Nanobody design against the nitrite reductase (NADH) small subunit

A surface made mostly of loops, with charged side chains set among small nonpolar ones, asks a binder to replace the hydrogen bonds that water supplies while also covering the greasy patches. That is the problem posed by this site on the nitrite reductase (NADH) small subunit from Pseudomonadota. All structures and outcomes here are computed, and none is measured.

Target sequence: MPARLVRIARLDQLAAGRGVAFAVAGDAIALFRVDGQTFAIADACARCGTSLARGTLRGANVACSGCDWEYDVRTGAVSGVPALRIDTFEVTVVDSVVMLAVEPGWPPNA

Starting nanobody: EVQLLESGGGLVQAGDSLRLSCAASGRTFSINAMGWFRQAPGKEREFVAAIRLSNGRTYYADSVKGRFTISRDNAKNTVYLQMNSLKPEDTAIYYCAALTLYLSLRNTNPELYDYWGQGTQVTVSS

The two are predicted to dock like this:
Amino acid sequence: MPARLVRIARLDQLAAGRGVAFAVAGDAIALFRVDGQTFAIADACARCGTSLARGTLRGANVACSGCDWEYDVRTGAVSGVPALRIDTFEVTVVDSVVMLAVEPGWPPNA
Amino acid sequence: EVQLLESGGGLVQAGDSLRLSCAASGRTFSINAMGWFRQAPGKEREFVAAIRLSNGRTYYADSVKGRFTISRDNAKNTVYLQMNSLKPEDTAIYYCAALTLYLSLRNTNPELYDYWGQGTQVTVSS
Repeated sequence: MPARLVRIARLDQLAAGRGVAFAVAGDAIALFRVDGQTFAIADACARCGTSLARGTLRGANVACSGCDWEYDVRTGAVSGVPALRIDTFEVTVVDSVVMLAVEPGWPPNA
Repeated sequence: EVQLLESGGGLVQAGDSLRLSCAASGRTFSINAMGWFRQAPGKEREFVAAIRLSNGRTYYADSVKGRFTISRDNAKNTVYLQMNSLKPEDTAIYYCAALTLYLSLRNTNPELYDYWGQGTQVTVSS
């Protein structure tokens, strides 16, 4: 079944250098703006579970505020260990609204 | 400590279906995802499928996509692998594995998985 788009934020809710967290059907998602583009990654740090939306963003890398792991928000890759990734989510901006692509069967009937 | 126990393996004909089960016991609250790997004779252990226990998201190896389905029953701490349209190439020892880190299921390297079952043999004859 085709993916559907879900409205999750207005573009003006995204401050430069800061992430914004959402819950979408059982997934915690962190949204970032980098160089005029919007990216979405899993909000939970892979190591400690702390919200990445609260982390320090430098360029495209967010540092977890609870530990020393960092992530490329464009790819979900763990800094220094690019084979390790957290989930990423496809987002599209339509008329200043950030839309999330939700794949069929995701999230499950929570 | 987490213990994983596979069941459901056997000998079947090409085109048949088979369902594997993996029951987790012990400190199951620490598990974020469970999955299946397989190892054919003379080959490396390879990823088959995984499921996120909290939300049911799944990820499949390309070689099994559309034929295999992973599912979960959280009340029983059990995951299942429904294997349809089996081929001789699917012959392997199938291992259940558990992941404690909050990683994307696209991380398919067996070394990332913390706990392993003893394996169950699946043999698919022509």

Numbering is sequential along each chain and follows no antibody scheme. In the starting model, the binder's CDR3 runs along target A46 and L84 to D87, while CDR2 reaches target D27, D87 and W106. Each step mutates the working design, the best so far, and is compared with it.

With L105F installed, the nanobody is predicted to be a far inferior binder. The CDR3 leucine only grazes target D87, and the phenylalanine variant has no reliable docked structure. So light a contact does not explain the loss, and L105 stays.

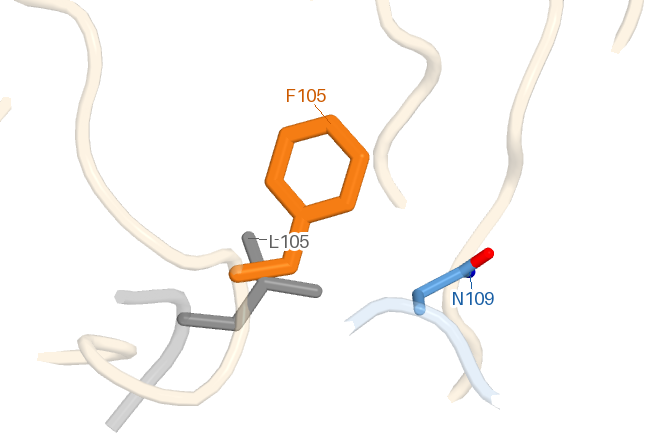
L105F near target N109, with the old side chain in gray, the new one in orange and target residues in blue. Throughout, dashed lines are the polar contacts of just the one model drawn; the discussion ignores those that don't recur across predictions.

According to the prediction, the Y102I variant binds the target better than the working design. Both residues make a backbone hydrogen bond with target A46 and pack against it, but isoleucine also reaches target A44. A compact aliphatic side chain plausibly suits these small alanines better than a phenol ring. Although binder N107 loses its packing on target L84, Y102I is carried forward.

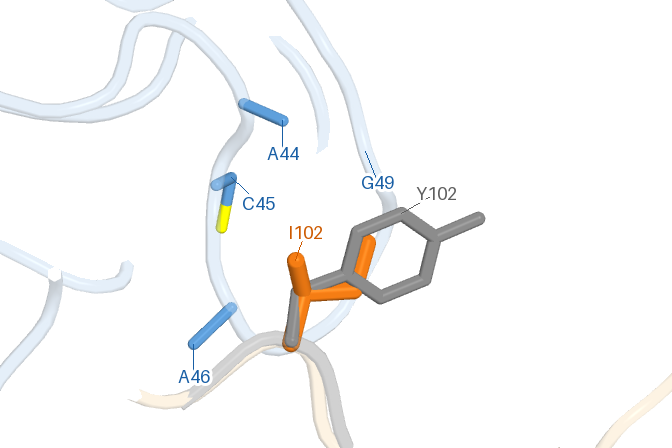
Y102I with target A44, C45, A46 and G49.

The next step applies L105F to the I102 design, and predicted affinity falls sharply. Leucine again just brushes target D87, and the variant again cannot be docked with confidence, so the mutation is dropped.

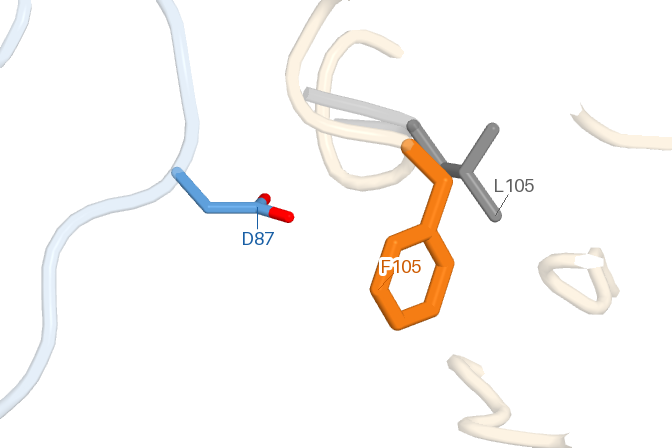
L105F beside target D87.

With L112G in place, the nanobody is expected to be a poorer binder. This CDR3 leucine packs against target L84, which glycine hardly reaches, and the hydrogen bond from binder N55 to target D27 also disappears. Uncovering a nonpolar patch is the likely cost, perhaps along with a looser loop. L112 is kept.

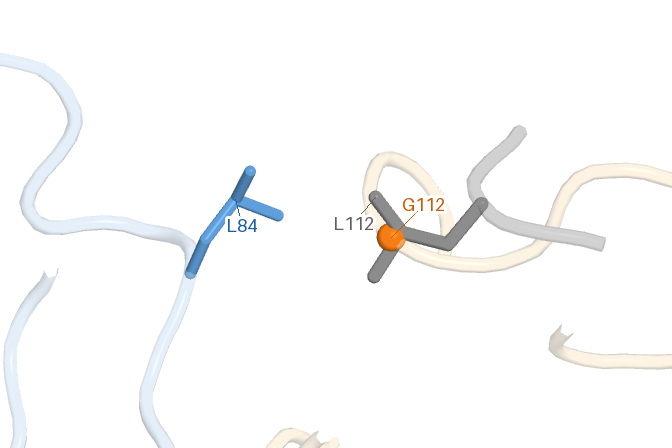
L112G next to target L84.

The N55I variant is predicted to bind far worse than the working design. In CDR2, N55 hydrogen bonds to target D27, whereas the variant finds no dependable binding position. An isoleucine side chain cannot donate a hydrogen bond, so it probably leaves the carboxylate short of a partner. N55 stays.

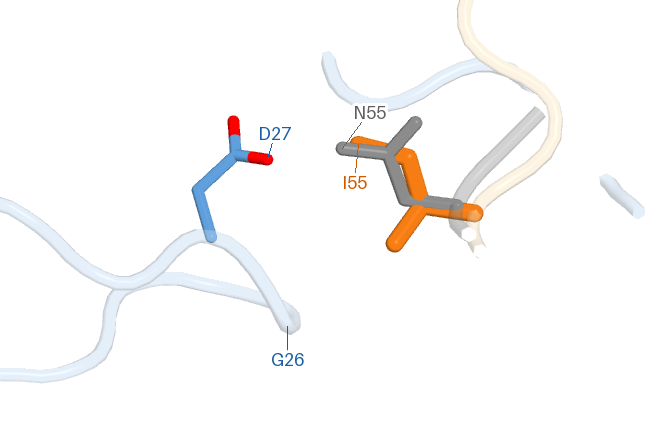
N55I with target G26 and D27.

R57F modifies CDR2 next, and computed affinity drops steeply. The arginine lies against target P108 at this stage, and the phenylalanine variant yields no trustworthy complex. A ring can also pack on proline, so the loss may reflect arginine's flexibility or its positive charge near target D27 and D87. R57 is retained.

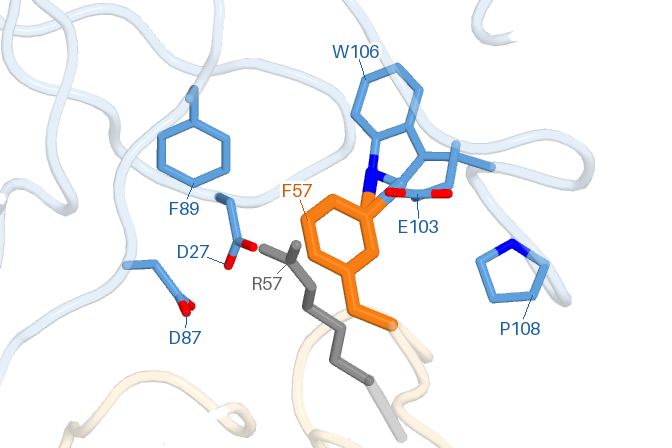
R57F among target D27, D87, E103, W106 and P108.

With S104D installed, the model gives a much weaker binder. S104 in CDR3 pairs its backbone with target R85, packs on I86 and D87, and hydrogen bonds to D87. The variant has no convincing pose and is discarded. Aspartate probably replaces a useful hydroxyl with a charge that D87 repels.

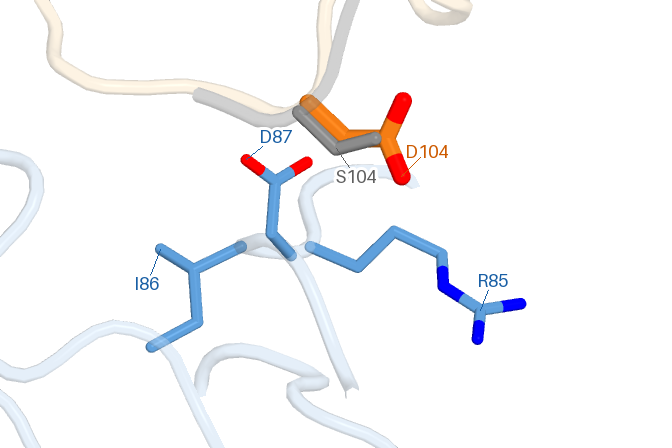
S104D against target R85, I86 and D87.

According to the prediction, S104Y binds far worse than the working design. The serine's contacts with target R85 to D87 again give way to an uncertain placement. Tyrosine has a hydroxyl, but carries it on a large ring, which suggests that size matters where the two backbones run so close. S104 stays.

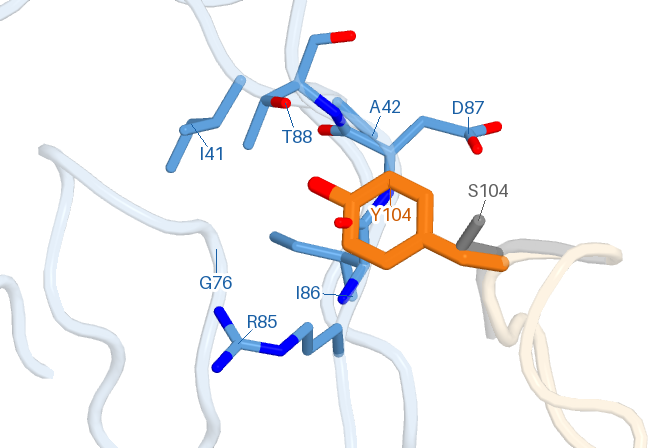
S104Y laid onto the earlier design's pose, with target I41, A42, G76 and R85 to T88.

R57D+S104R changes both loops at once, and predicted affinity falls a long way. No credible complex remains to replace the contacts of binder R57 with target P108 or of binder S104 with target R85 to D87. Aspartate may be repelled by the nearby acids, and arginine may be too large for position 104 despite its opposite charge to D87. The two effects cannot be separated, and neither mutation is kept.

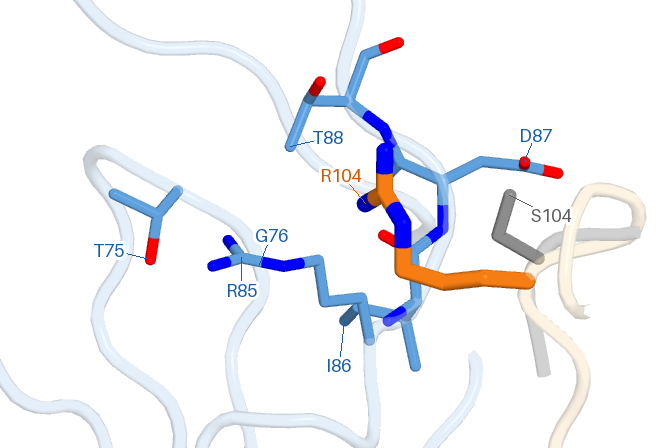
S104R laid onto the earlier design's pose, with target T75, G76 and R85 to T88.

With N32K+N109P installed, the nanobody is predicted to be a superior binder. Neither position, in CDR1 and CDR3 respectively, touches the target consistently before or after. Elsewhere, binder L112 gains packing on target A83, while binder R52 loses its salt bridge to target D87 and binder N107 its hydrogen bond to the backbone of target R85. Proline may stiffen CDR3, but the contacts do not explain the gain, and neither mutation can take the credit alone. Both enter the working design.

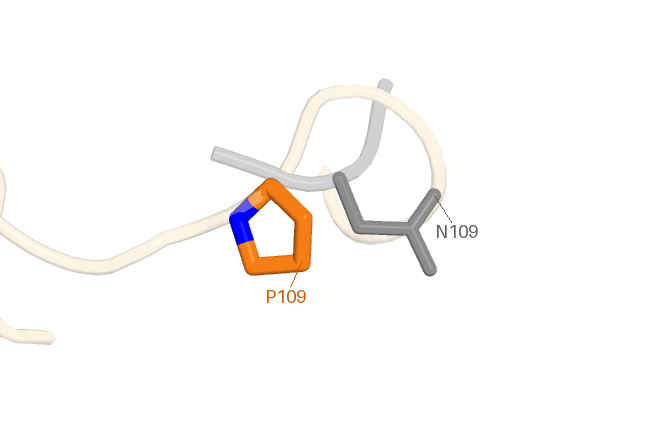
The binder's N109P, with no target residue close enough to draw.

The L103F variant is computed to bind much worse than the working design. L103 in CDR3 packs on target L84, and with phenylalanine the complex can no longer be modelled confidently. Both side chains are hydrophobic, so the ring's size or flat shape is the likelier problem. L103 remains.

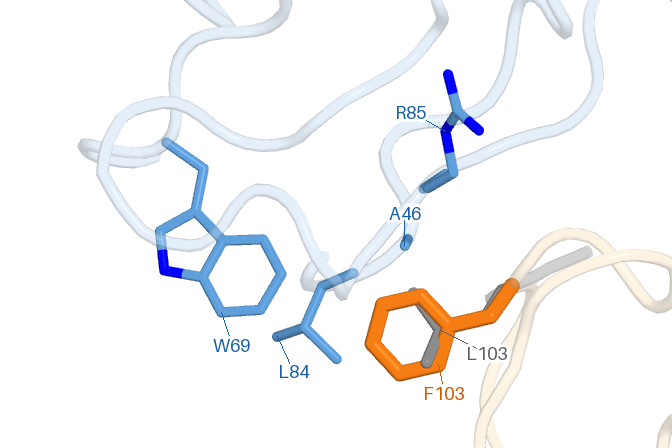
L103F with target A46, W69, L84 and R85.

T58V alters CDR2, and predicted affinity holds about steady. Threonine skims target P108 and N109, while the similarly shaped valine packs on P108. That added nonpolar contact seems to be worth little, and T58 is kept.

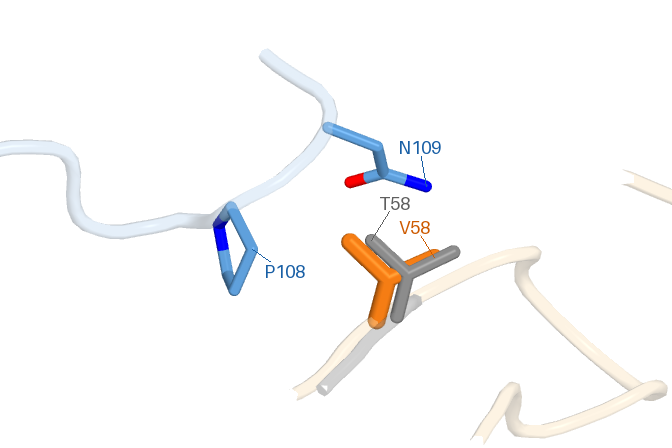
T58V near target P108 and N109.

With L105F added to the design that now carries K32 and P109, the nanobody is expected to be a better binder. The leucine has no regular target contact here, and phenylalanine only grazes target D87. Binder N107 gains packing on target R85, while binder R57 stops packing on target D27. The ring probably acts indirectly, through the shape of the loop. Since the same mutation fares badly twice before N32K+N109P, its effect appears to depend on that background. F105 is carried forward.

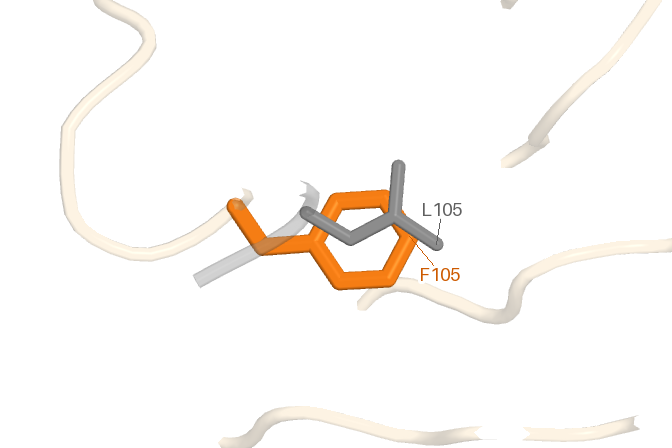
L105F, with no target residue close enough to draw.

According to the prediction, the reversion I102Y binds worse than the working design. Tyrosine keeps the backbone hydrogen bond and packing with target A46 and adds target G49. Binder R52 also regains its salt bridge to target D87, and binder L101 packs on A46. These added contacts do not account for the decline, but the result agrees with the earlier preference for isoleucine, which stays.

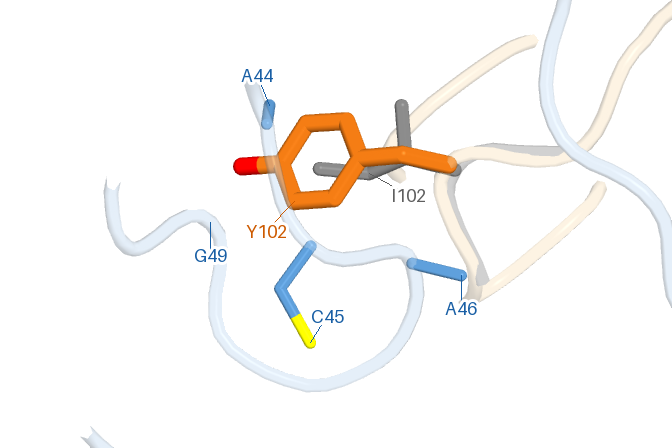
I102Y with target A44, C45, A46 and G49.

R57F is applied to the current design, and modelled affinity falls sharply. By now the arginine forms a salt bridge with target D27, hydrogen bonds to the backbone of A25 and packs on P107. Phenylalanine can supply neither polar interaction, which probably explains why the variant has no reliable pose. R57 stays.

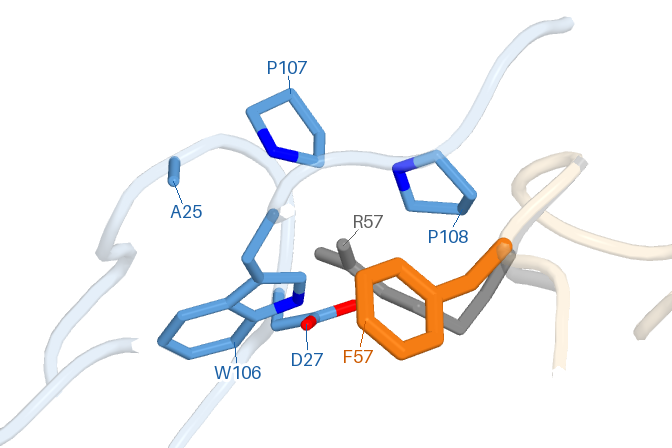
R57F laid onto the earlier design's pose, with target A25, D27 and W106 to P108.

With G56M installed, the nanobody is predicted to be a roughly equivalent binder. Neither glycine nor methionine keeps hold of the target from this CDR2 position, so the added side chain presumably stays clear of the interface. G56 is retained.

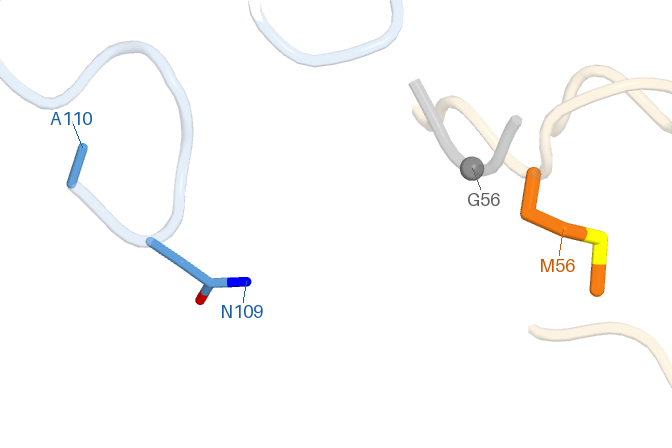
G56M near target N109 and A110.

The T58I variant is expected to bind about as well as the working design. Threonine's faint contact with target P108 and N109 is lost, and binder R52 regains its salt bridge to target D87. As with valine, the position seems tolerant, and T58 stays.

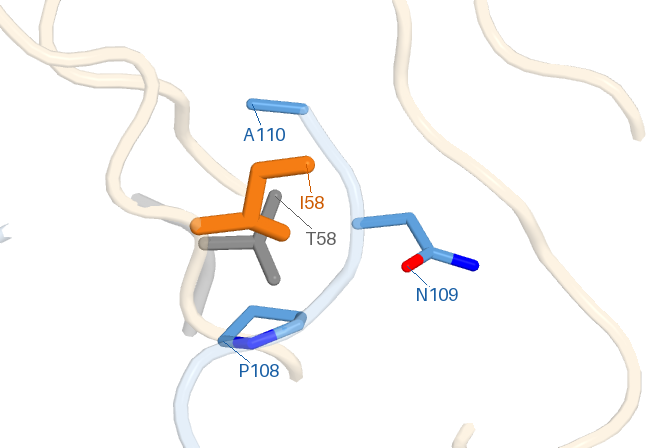
T58I near target P108, N109 and A110.

The best design overall carries N32K+Y102I+L105F+N109P. It has a confidently modelled interface and is predicted to bind far better than the starting nanobody.

Final nanobody: EVQLLESGGGLVQAGDSLRLSCAASGRTFSIKAMGWFRQAPGKEREFVAAIRLSNGRTYYADSVKGRFTISRDNAKNTVYLQMNSLKPEDTAIYYCAALTLILSFRNTPPELYDYWGQGTQVTVSS

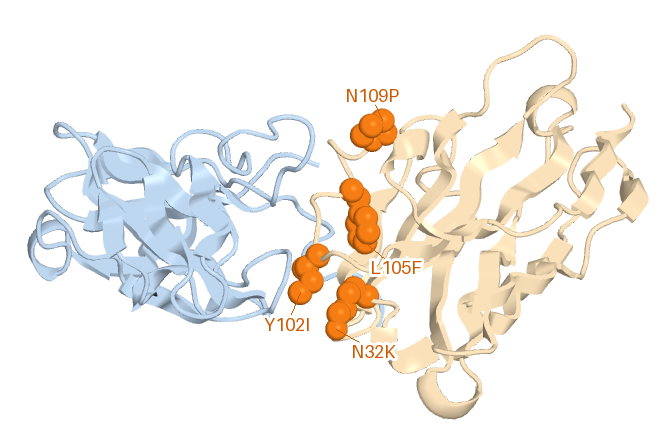
The final complex, with the target in pale blue, the binder in pale orange and the side chains that differ from the start as orange spheres.

The predictions favor a CDR3 that pairs its backbone with target A46 and R85, through binder positions 102 and 104. Position 102 does better with isoleucine than tyrosine, and position 104 calls for a small hydrogen bond donor, serine, facing target D87. Leucines at binder 103 and 112 cover target L84, with L112 also reaching A83. Binder L101 on target W69 and binder N107 on target R85 add further packing. In CDR2, the preference is for polar partners to target D27, namely asparagine at 55 and arginine at 57.

The predictions argue against acidic or bulky residues at binder 104, phenylalanine at 57 or 103, isoleucine at 55 and glycine at 112. The mutations tried at 56 and 58 make little difference, and the salt bridge from binder R52 to target D87 appears dispensable. Residues with little direct contact still matter, as K32 and P109 are favored as a pair, and F105 only in the design that already carries them.